User: An arginine sits in a loop of this HutD-family protein, with a leucine on one side and a proline on the other. How does the starting nanobody meet it?

Target: MSEAQATFAPESILELSKSAKKQWELGQVRLIAAGTLSDAGTLQRSSEAEATWQVSIRSIEKEASFTAALPAQVITLIAGDFVQLDVEGEPHGLEPLRPLKFTSSAPVEASQPTEELLTVYVATDPQKVRPTVRVVELSKKREQYLFDGQLGILIQGSAVLLLGDQQQSVNLRDTVAGSDAQEPRISGRGVMAVVSFDLP

Starting nanobody: QVQLVESGGGLVQPGGSLRLSCAASGFTISDSLMTWVRQAPGKGPEWIAVILGSGIDQRTDSTKGRFTISRDNAKNTLYLQMTSLKPEDTALYYCAKYSNDSSSSGQDYRGPGTQVTVSS

Modelled complex:
């Protein structure tokens, strides 16, 4: 595999429509990306089995329990209204655009789901990778930079990726990888979930 | 210091209207995700609506068409306009500033709430 295939290039937008739809305990899942984090803080591609981080879009369609993909988890509701998640006996309401972070290998119980729920699900091995999700509102005046170790997921509205003097449209639920070297910037009217992976 | 203080609740007949206010201090509401939540007796909290810094909003299906979230940036005040009120809308209503950042040890802030009672 070449080094270009080992990393995530900003211009190679991760299109959700090209990700296979699979089942998980609560509904359907589409993987956005999975990989490892280099000592320099760069995201590297890997198989799901070897990954120390992963990001997916997951529906919640029923009451059931799910098992963690990896113990350090951040779940953010991006469509629909509400679901309750019980983490080790503690109830948490999952409401729109509010990231819920926890670390647990225990099953998580979902209850009281409303209709048409979609989430951004981030999971990491906490010994290798510390995850952060920040929900940001995009602006045409204040461009959003994406750095090494980051993935920006367009969750509402419209956006363009600016790379040097080039631009590309970013479609809803597609993902742009960050880069310190290429300095990708996002401009638009919408909402982006910025996922950051850092060394512990 | 972040403070949120709700007002405008009260007793109203079915079919009536109320406007709830949430006065915010210690931060600028247009820079935050602001939301209304209600809690009926014996039930868990129910998210109602969120408003973004741009003014774009999302609302639950159960209140869509009847409740409108808005804000006045000059007064740093969030509003919930409620119409066509039903007995099942009886609850404690509170506004909240949600954390949009999972790394923050800071947390959601909410006010003490204002009671809305819909009864003949």
């Amino acid at each position: 595999m070449s080094e270009a295939q080992a990393t995530f290039a900003p211009e190679s937008i991760l299109e959700l429509s090209k990700s296979a739809k699979k089942q998980w305990e609560l509904g359907q899942v589409r993987l956005i990306a999975a990989g490892t984090l280099s000592d320099a803080g760069t995201l590297q591609r890997s198989s799901e089995a070897e990954a120390t981080w992963q990001v997916s879009i997951r529906s919640i369609e029923k009451e059931a329990s799910f098992t963690a993909a990896l113990p350090a988890q951040v779940i953010t509701l991006i469509a629909g209204d509400f679901v309750q998640l019980d983490v080790e006996g503690e109830p948490h309401g999952l409401e729109p655009l509010r990231p819920l972070k926890f670390t647990s290998s225990a099953p998580v119980e979902a209850s009281q789901p409303t209709e048409e729920l979609l989430t951004v699900y981030v999971a990491t091995d906490p010994q290798k990778v510390r995850p952060t999700v920040r929900v940001v509102e995009l602006s045409k005046k204040r461009e959003q930079y994406l750095f090494d170790g980051q993935l920006g997921i367009l969750i509402q509205g419209s956006a363009v990726l600016l790379l040097g003097d080039q631009q590309q449209s970013v479609n809803l639920r597609d993902t742009v990888a960050g880069s310190d070297a290429q300095e990708p910037r996002i401009s638009g009217r919408g909402v982006m979930a910025v996922v950051s992976f850092d060394l512990p | 210091q972040v403070q949120l203080v709700e007002s405008g609740g009260g007793l109203v007949q079915p079919g009536g209207s109320l406007r709830l206010s949430c006065a915010a201090s210690g931060f600028t509401i247009s820079d935050s995700l602001m939301t209304w939540v209600r809690q009926a007796p014996g039930k868990g909290p129910e998210w109602i609506a969120v408003i973004l810094g741009s003014g774009i909003d999302q609302r639950t299906d159960s209140t869509k068409g009847r409740f409108t979230i808005s804000r006045d940036n000059a007064k740093n005040t969030l509003y919930l306009q409620m119409t066509s009120l039903k007995p099942e809308d009886t609850a404690l209503y509170y506004c909240a500033k949600y954390s949009n950042d999972s790394s923050s040890s800071g947390q959601d802030y909410r006010g003490p709430g204002t009671q809305v009672t819909v009864s003949s």

Expert: That arginine, target R98, forms a salt bridge with binder D108. The binder's CDR3 also pairs with the target strand at V133 and V135, while CDR2 reaches target E137. Numbering runs sequentially along each chain, without an antibody scheme. Nothing here is measured: both the structures and the effects on binding are computed.

User: Binder Y98 lies against target E95 and R98. What does Y98L do to the strength of the complex?

Expert: It is predicted to strengthen it, so this variant becomes the incumbent, the best design so far and the base for the next round. Leucine keeps the contact with target R98 and gives up E95. A compact hydrophobic side chain may fit beside this loop more easily than a phenol ring.

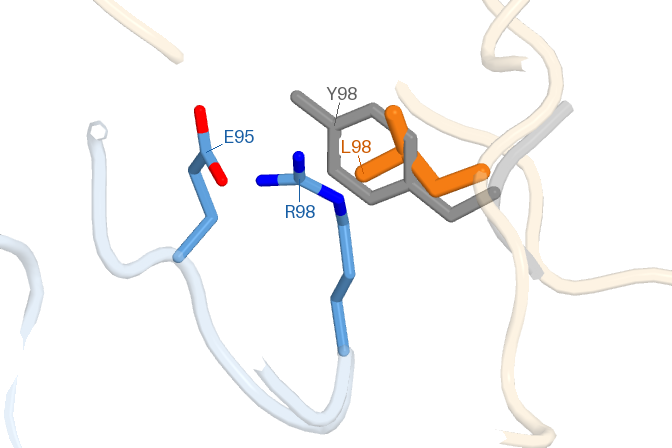
Binder Y98L beside target E95 and R98, with the old side chain gray, the new one orange and target residues blue. The close-ups each come from a single predicted structure, whose polar contacts are dashed; the discussion ignores those that don't recur across predictions.

User: Binder L98 rests on target R98, and binder S99 grazes target R98 and P99. Suppose someone swaps in L98P and S99Q. Is that an upgrade?

Expert: No, a large predicted downgrade, and the incumbent stays. No reliable bound arrangement emerges. Proline restricts the backbone and removes an amide hydrogen, which could distort the base of CDR3, but this round cannot separate the two swaps.

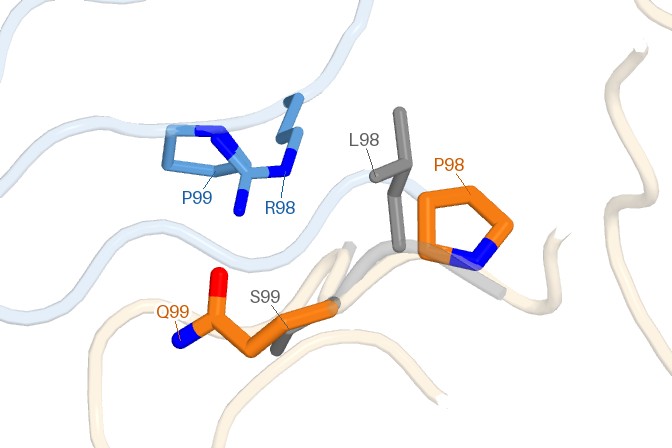
Binder L98P and S99Q with target R98 and P99.

User: Binder S102 touches target P99 and K101 and makes two hydrogen bonds to the backbone of V133. Give a verdict on S102Y: tighter, looser or the same?

Expert: Far looser, by prediction, so it is dropped. The variant cannot be placed on the target with confidence. Serine sits close against the strand, probably leaving too little room for a ring.

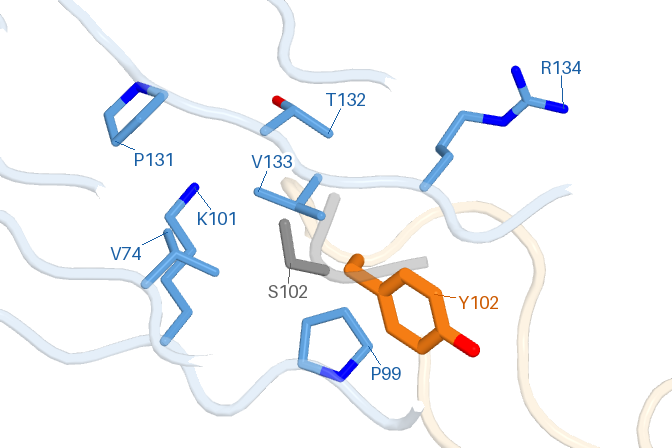
Binder S102Y among target residues including P99, K101 and V133.

User: Binder G53 just brushes target E137. Could you check whether G53Y gives the target a stronger partner than the incumbent?

Expert: It gives a weaker one in the predictions, so glycine stays. Tyrosine leans on target E137 and hydrogen-bonds to it through the binder backbone, while binder D61 ends up near the similarly charged target E115. That repulsion, or the loss of glycine's backbone freedom, may outweigh the added contact.

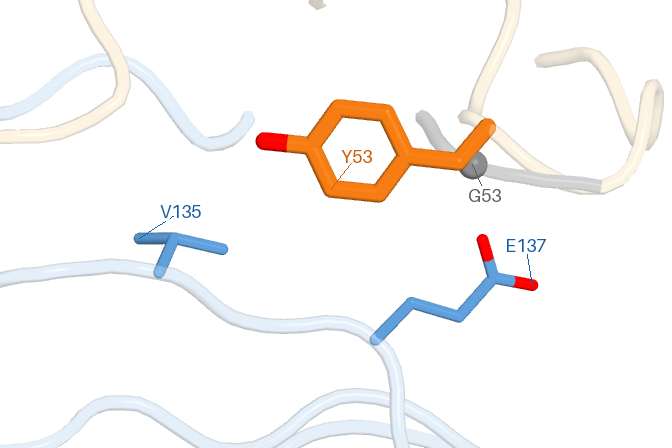
Binder G53Y with target V135 and E137.

User: In CDR1, binder L33 contacts target L97 and R98. True or false: L33F strengthens binding.

Expert: True, predicted binding improves greatly, and F33 joins the incumbent. The ring lies against target L97 and E137, and binder G53 gains a backbone hydrogen bond to E137. A broad nonpolar face probably spans the space between the target's loop and strand better than leucine does.

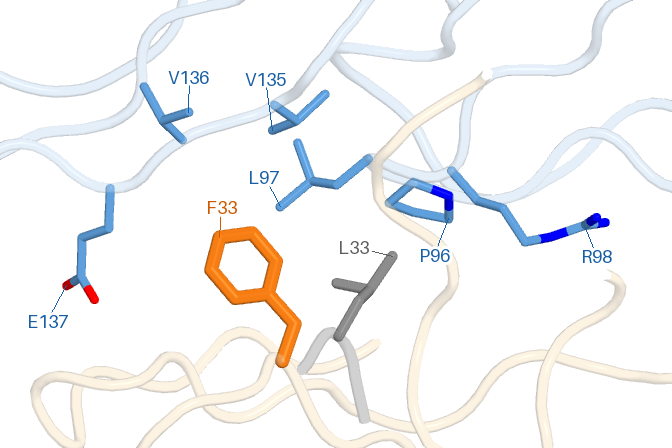
Binder L33F with target P96 to R98 and V135 to E137.

User: Binder F33 now touches target L97 and E137, and binder Q58, in CDR2, hydrogen-bonds to target Q156. What do F33L and Q58H together do to the complex?

Expert: They are expected to weaken it, and neither is kept. Leucine returns to target L97 and R98, and binder G53 loses its bond to E137. Histidine hydrogen-bonds to target D81 and the G80 backbone and touches P96, while binder W47 and I56 add contacts. Given the previous round, losing the phenyl ring plausibly costs more than these supply, though Q58H alone is untested.

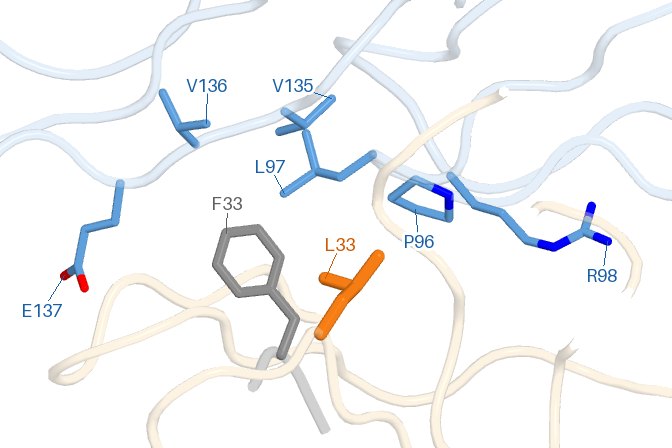
Binder F33L with target residues including L97, R98 and E137.

User: Binder N100, in CDR3, hydrogen-bonds to the backbone of target V135. Would swapping in N100Q be an upgrade?

Expert: No, more of a wash as modelled, so N100 remains. Glutamine makes the same bonds to target V135. One runs backbone to backbone and both side chains are amides, which likely explains the tolerance.

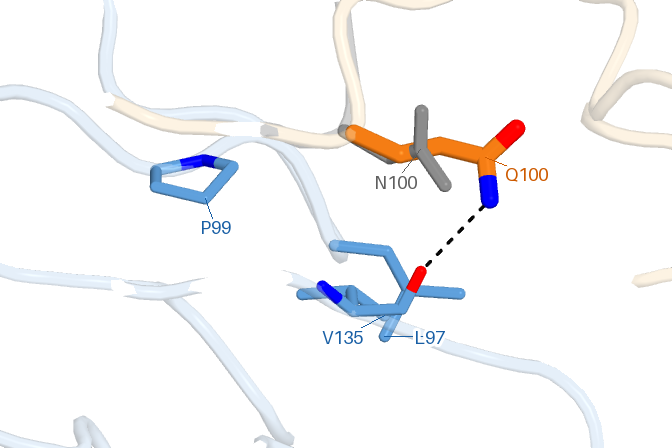
Binder N100Q near target L97, P99 and V135.

User: Binder S99 skims target R98 and P99, while binder S102 touches target P99 and K101 and bonds to V133. Your verdict on S99D with S102I: tighter, looser or the same?

Expert: Much looser in the computed ranking, and the incumbent holds. Aspartate remains at the fringe. Isoleucine meets target V74, P99, K101 and T132, but both hydrogen bonds to V133 disappear. Its branched bulk may push CDR3 off the strand, although the new charge could share the blame.

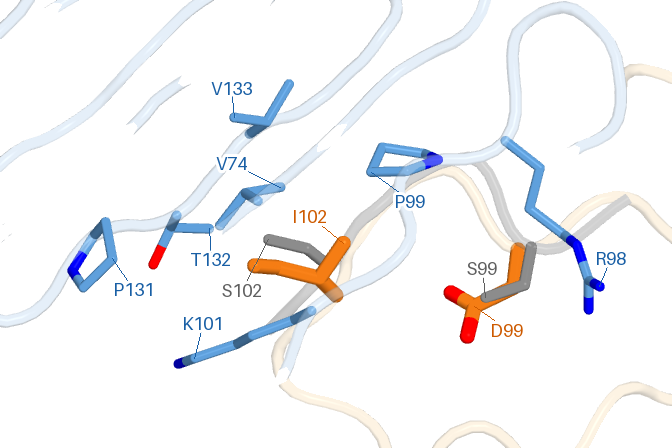
Binder S99D and S102I with target residues including V74, R98, P99 and V133.

User: Binder D108, in CDR3, makes that salt bridge with target R98 but also sits near the acidic E95. Does D108F give the target a stronger partner?

Expert: No, a far weaker one is predicted, so aspartate stays. There is no trustworthy pose from which to read new contacts. Phenylalanine cannot balance arginine's charge, and the salt bridge seems worth more than any relief from target E95.

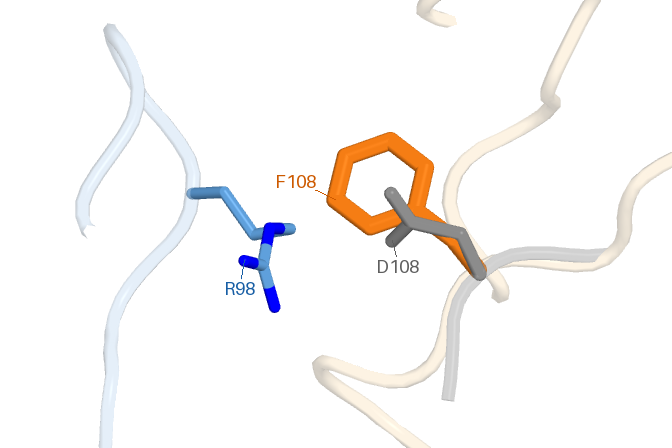
Binder D108F, laid onto the earlier design's pose, beside target R98.

User: Binder I29, in CDR1, has no consistent target contact, and binder S99 hardly reaches target R98 and P99. True or false: I29F with S99Q strengthens binding.

Expert: True, modelled binding improves, and both swaps carry forward. Neither new side chain engages the target more than before. Elsewhere, binder F33 gains contact with target V135, and binder Q58 loses its bond to target Q156. These contacts do not clearly explain the gain, and neither swap can take sole credit.

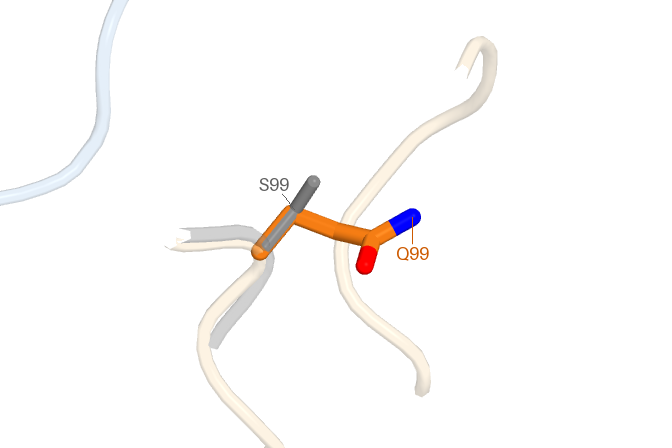
Binder S99Q, with no target residue near enough to draw.

User: Binder L98 nestles against target L97 and R98. What does L98G do to the strength of the complex?

Expert: It weakens the predicted complex, so leucine is retained. Glycine makes no lasting target contact and probably leaves a gap. Taken with the tyrosine comparison, this suggests a position suited to a medium-sized hydrophobic side chain.

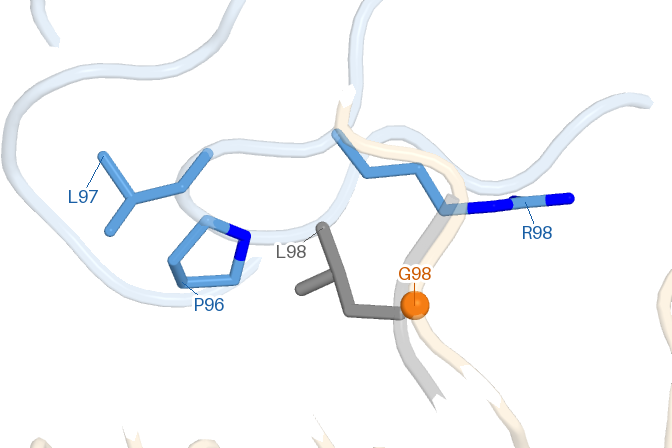
Binder L98G beside target P96, L97 and R98.

User: Binder G53 bonds through its backbone to target E137, and binder N100 bonds to target V135. Suppose G53R and N100I go in together. Is that an upgrade?

Expert: No, a computed downgrade, and both are left out. Arginine keeps the backbone bond and adds contacts with target E137, including a salt bridge, but approaches the positive target R142. Isoleucine keeps the backbone pairing with target V135 and trades the side-chain hydrogen bond for packing. Repulsion, reduced flexibility or the missing bond could each contribute.

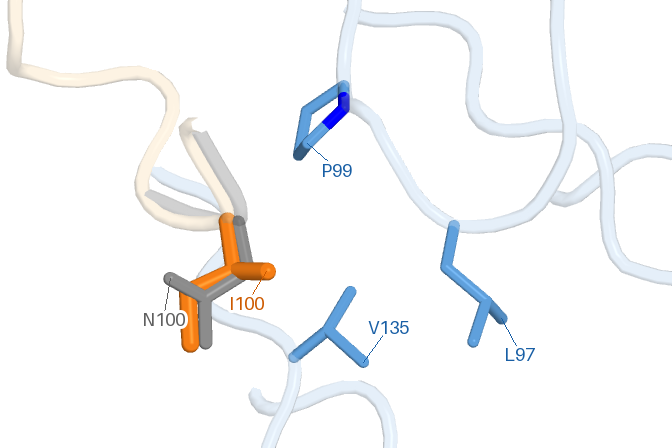
Binder N100I with target L97, P99 and V135.

User: Binder L52, in CDR2, leans on target E137. Give a verdict on L52Y: tighter, looser or the same?

Expert: About the same by prediction, so the incumbent keeps leucine. Tyrosine touches target L97, E137 and V191 and hydrogen-bonds to Q156. Binder F33 also reaches target V191, and binder S102 settles against target V133. The contacts do not explain why this larger footprint brings no benefit.

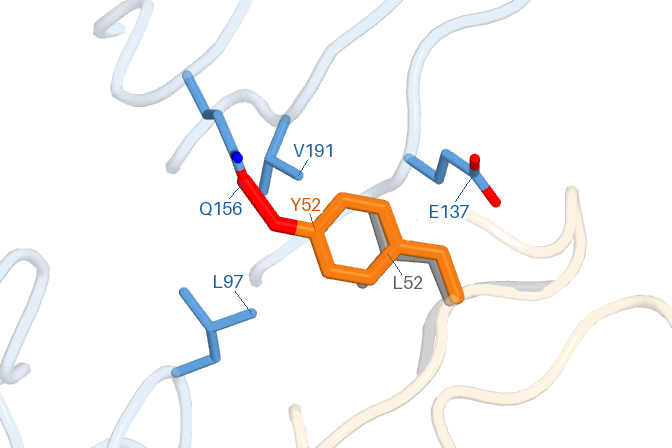
Binder L52Y among target L97, E137, Q156 and V191.

User: Binder F33 covers target L97, V135, V136 and E137. Could you check whether F33H makes a stronger partner than the incumbent?

Expert: It is expected to make a much weaker one, and F33 stays. Histidine only grazes target V135 and E137, though binder N100 gains some packing against V135. The smaller, polar ring probably suits this largely hydrophobic patch poorly, so being aromatic appears insufficient.

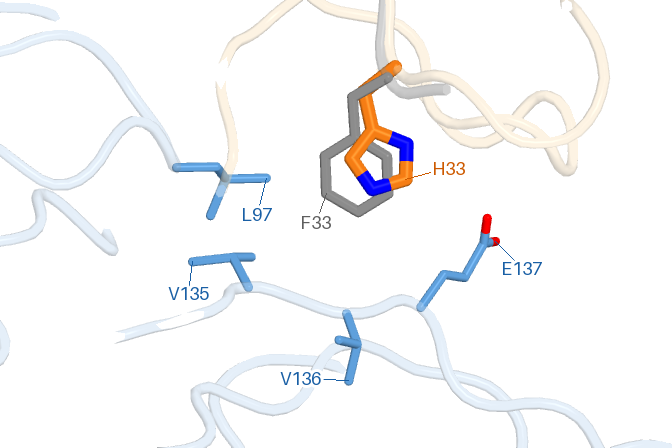
Binder F33H facing target L97, V135, V136 and E137.

User: Binder S102 still sits against target P99 and K101, bonded to V133. True or false: S102V strengthens binding.

Expert: False; predicted binding gets weaker, and serine stays. Valine preserves the packing and backbone pairing but has no hydroxyl to bond to target V133, and binder F33 loses contact with target V135. Along with the tyrosine and isoleucine variants, this suggests that both small size and the hydroxyl matter.

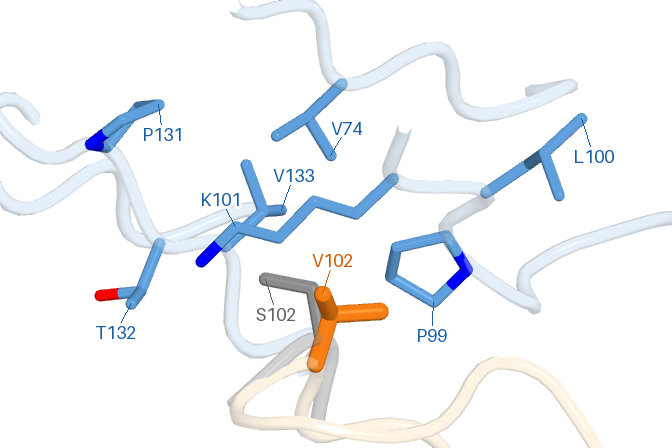
Binder S102V with target residues including P99, K101, T132 and V133.

User: Which design comes out best overall?

Expert: The one carrying I29F, L33F, Y98L and S99Q. Its predicted binding ranks far above the start's, and its interface is modelled with confidence.

Final nanobody: QVQLVESGGGLVQPGGSLRLSCAASGFTFSDSFMTWVRQAPGKGPEWIAVILGSGIDQRTDSTKGRFTISRDNAKNTLYLQMTSLKPEDTALYYCAKLQNDSSSSGQDYRGPGTQVTVSS

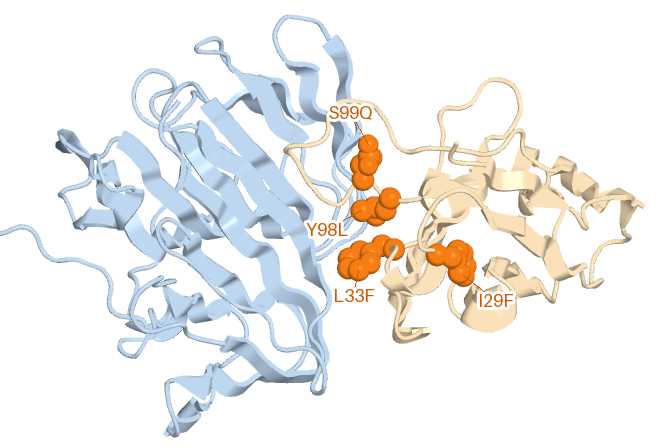
The whole final complex, with the target pale blue, the binder pale orange and side chains that differ from the start as orange spheres.

User: What does this target want from a binder?

Expert: The predictions favor a large nonpolar ring at binder position 33, over target L97 and V135 to E137, and a medium hydrophobic side chain at binder 98, against target L97 and R98. Polar anchors surround that packing. Binder D108 pairs with target R98, while binder N100 and the small, hydroxyl-bearing S102 bond to the strand backbone at target V135 and V133. Binder G53 and S54 hold target E137. Framework residues W47, T60 and D61 meet target D81, though no swap probes them.

Tyrosine at binder 52 and glutamine at 100 appear tolerated, and binder F29 and Q99 are supported only as a pair. The predictions argue against bulk at binder 53 or 102, histidine at 33, glycine and possibly proline at 98, and trading the acid at 108 for a hydrophobic ring. They favor filling the hydrophobic patch while keeping the strand pairing and salt bridge intact.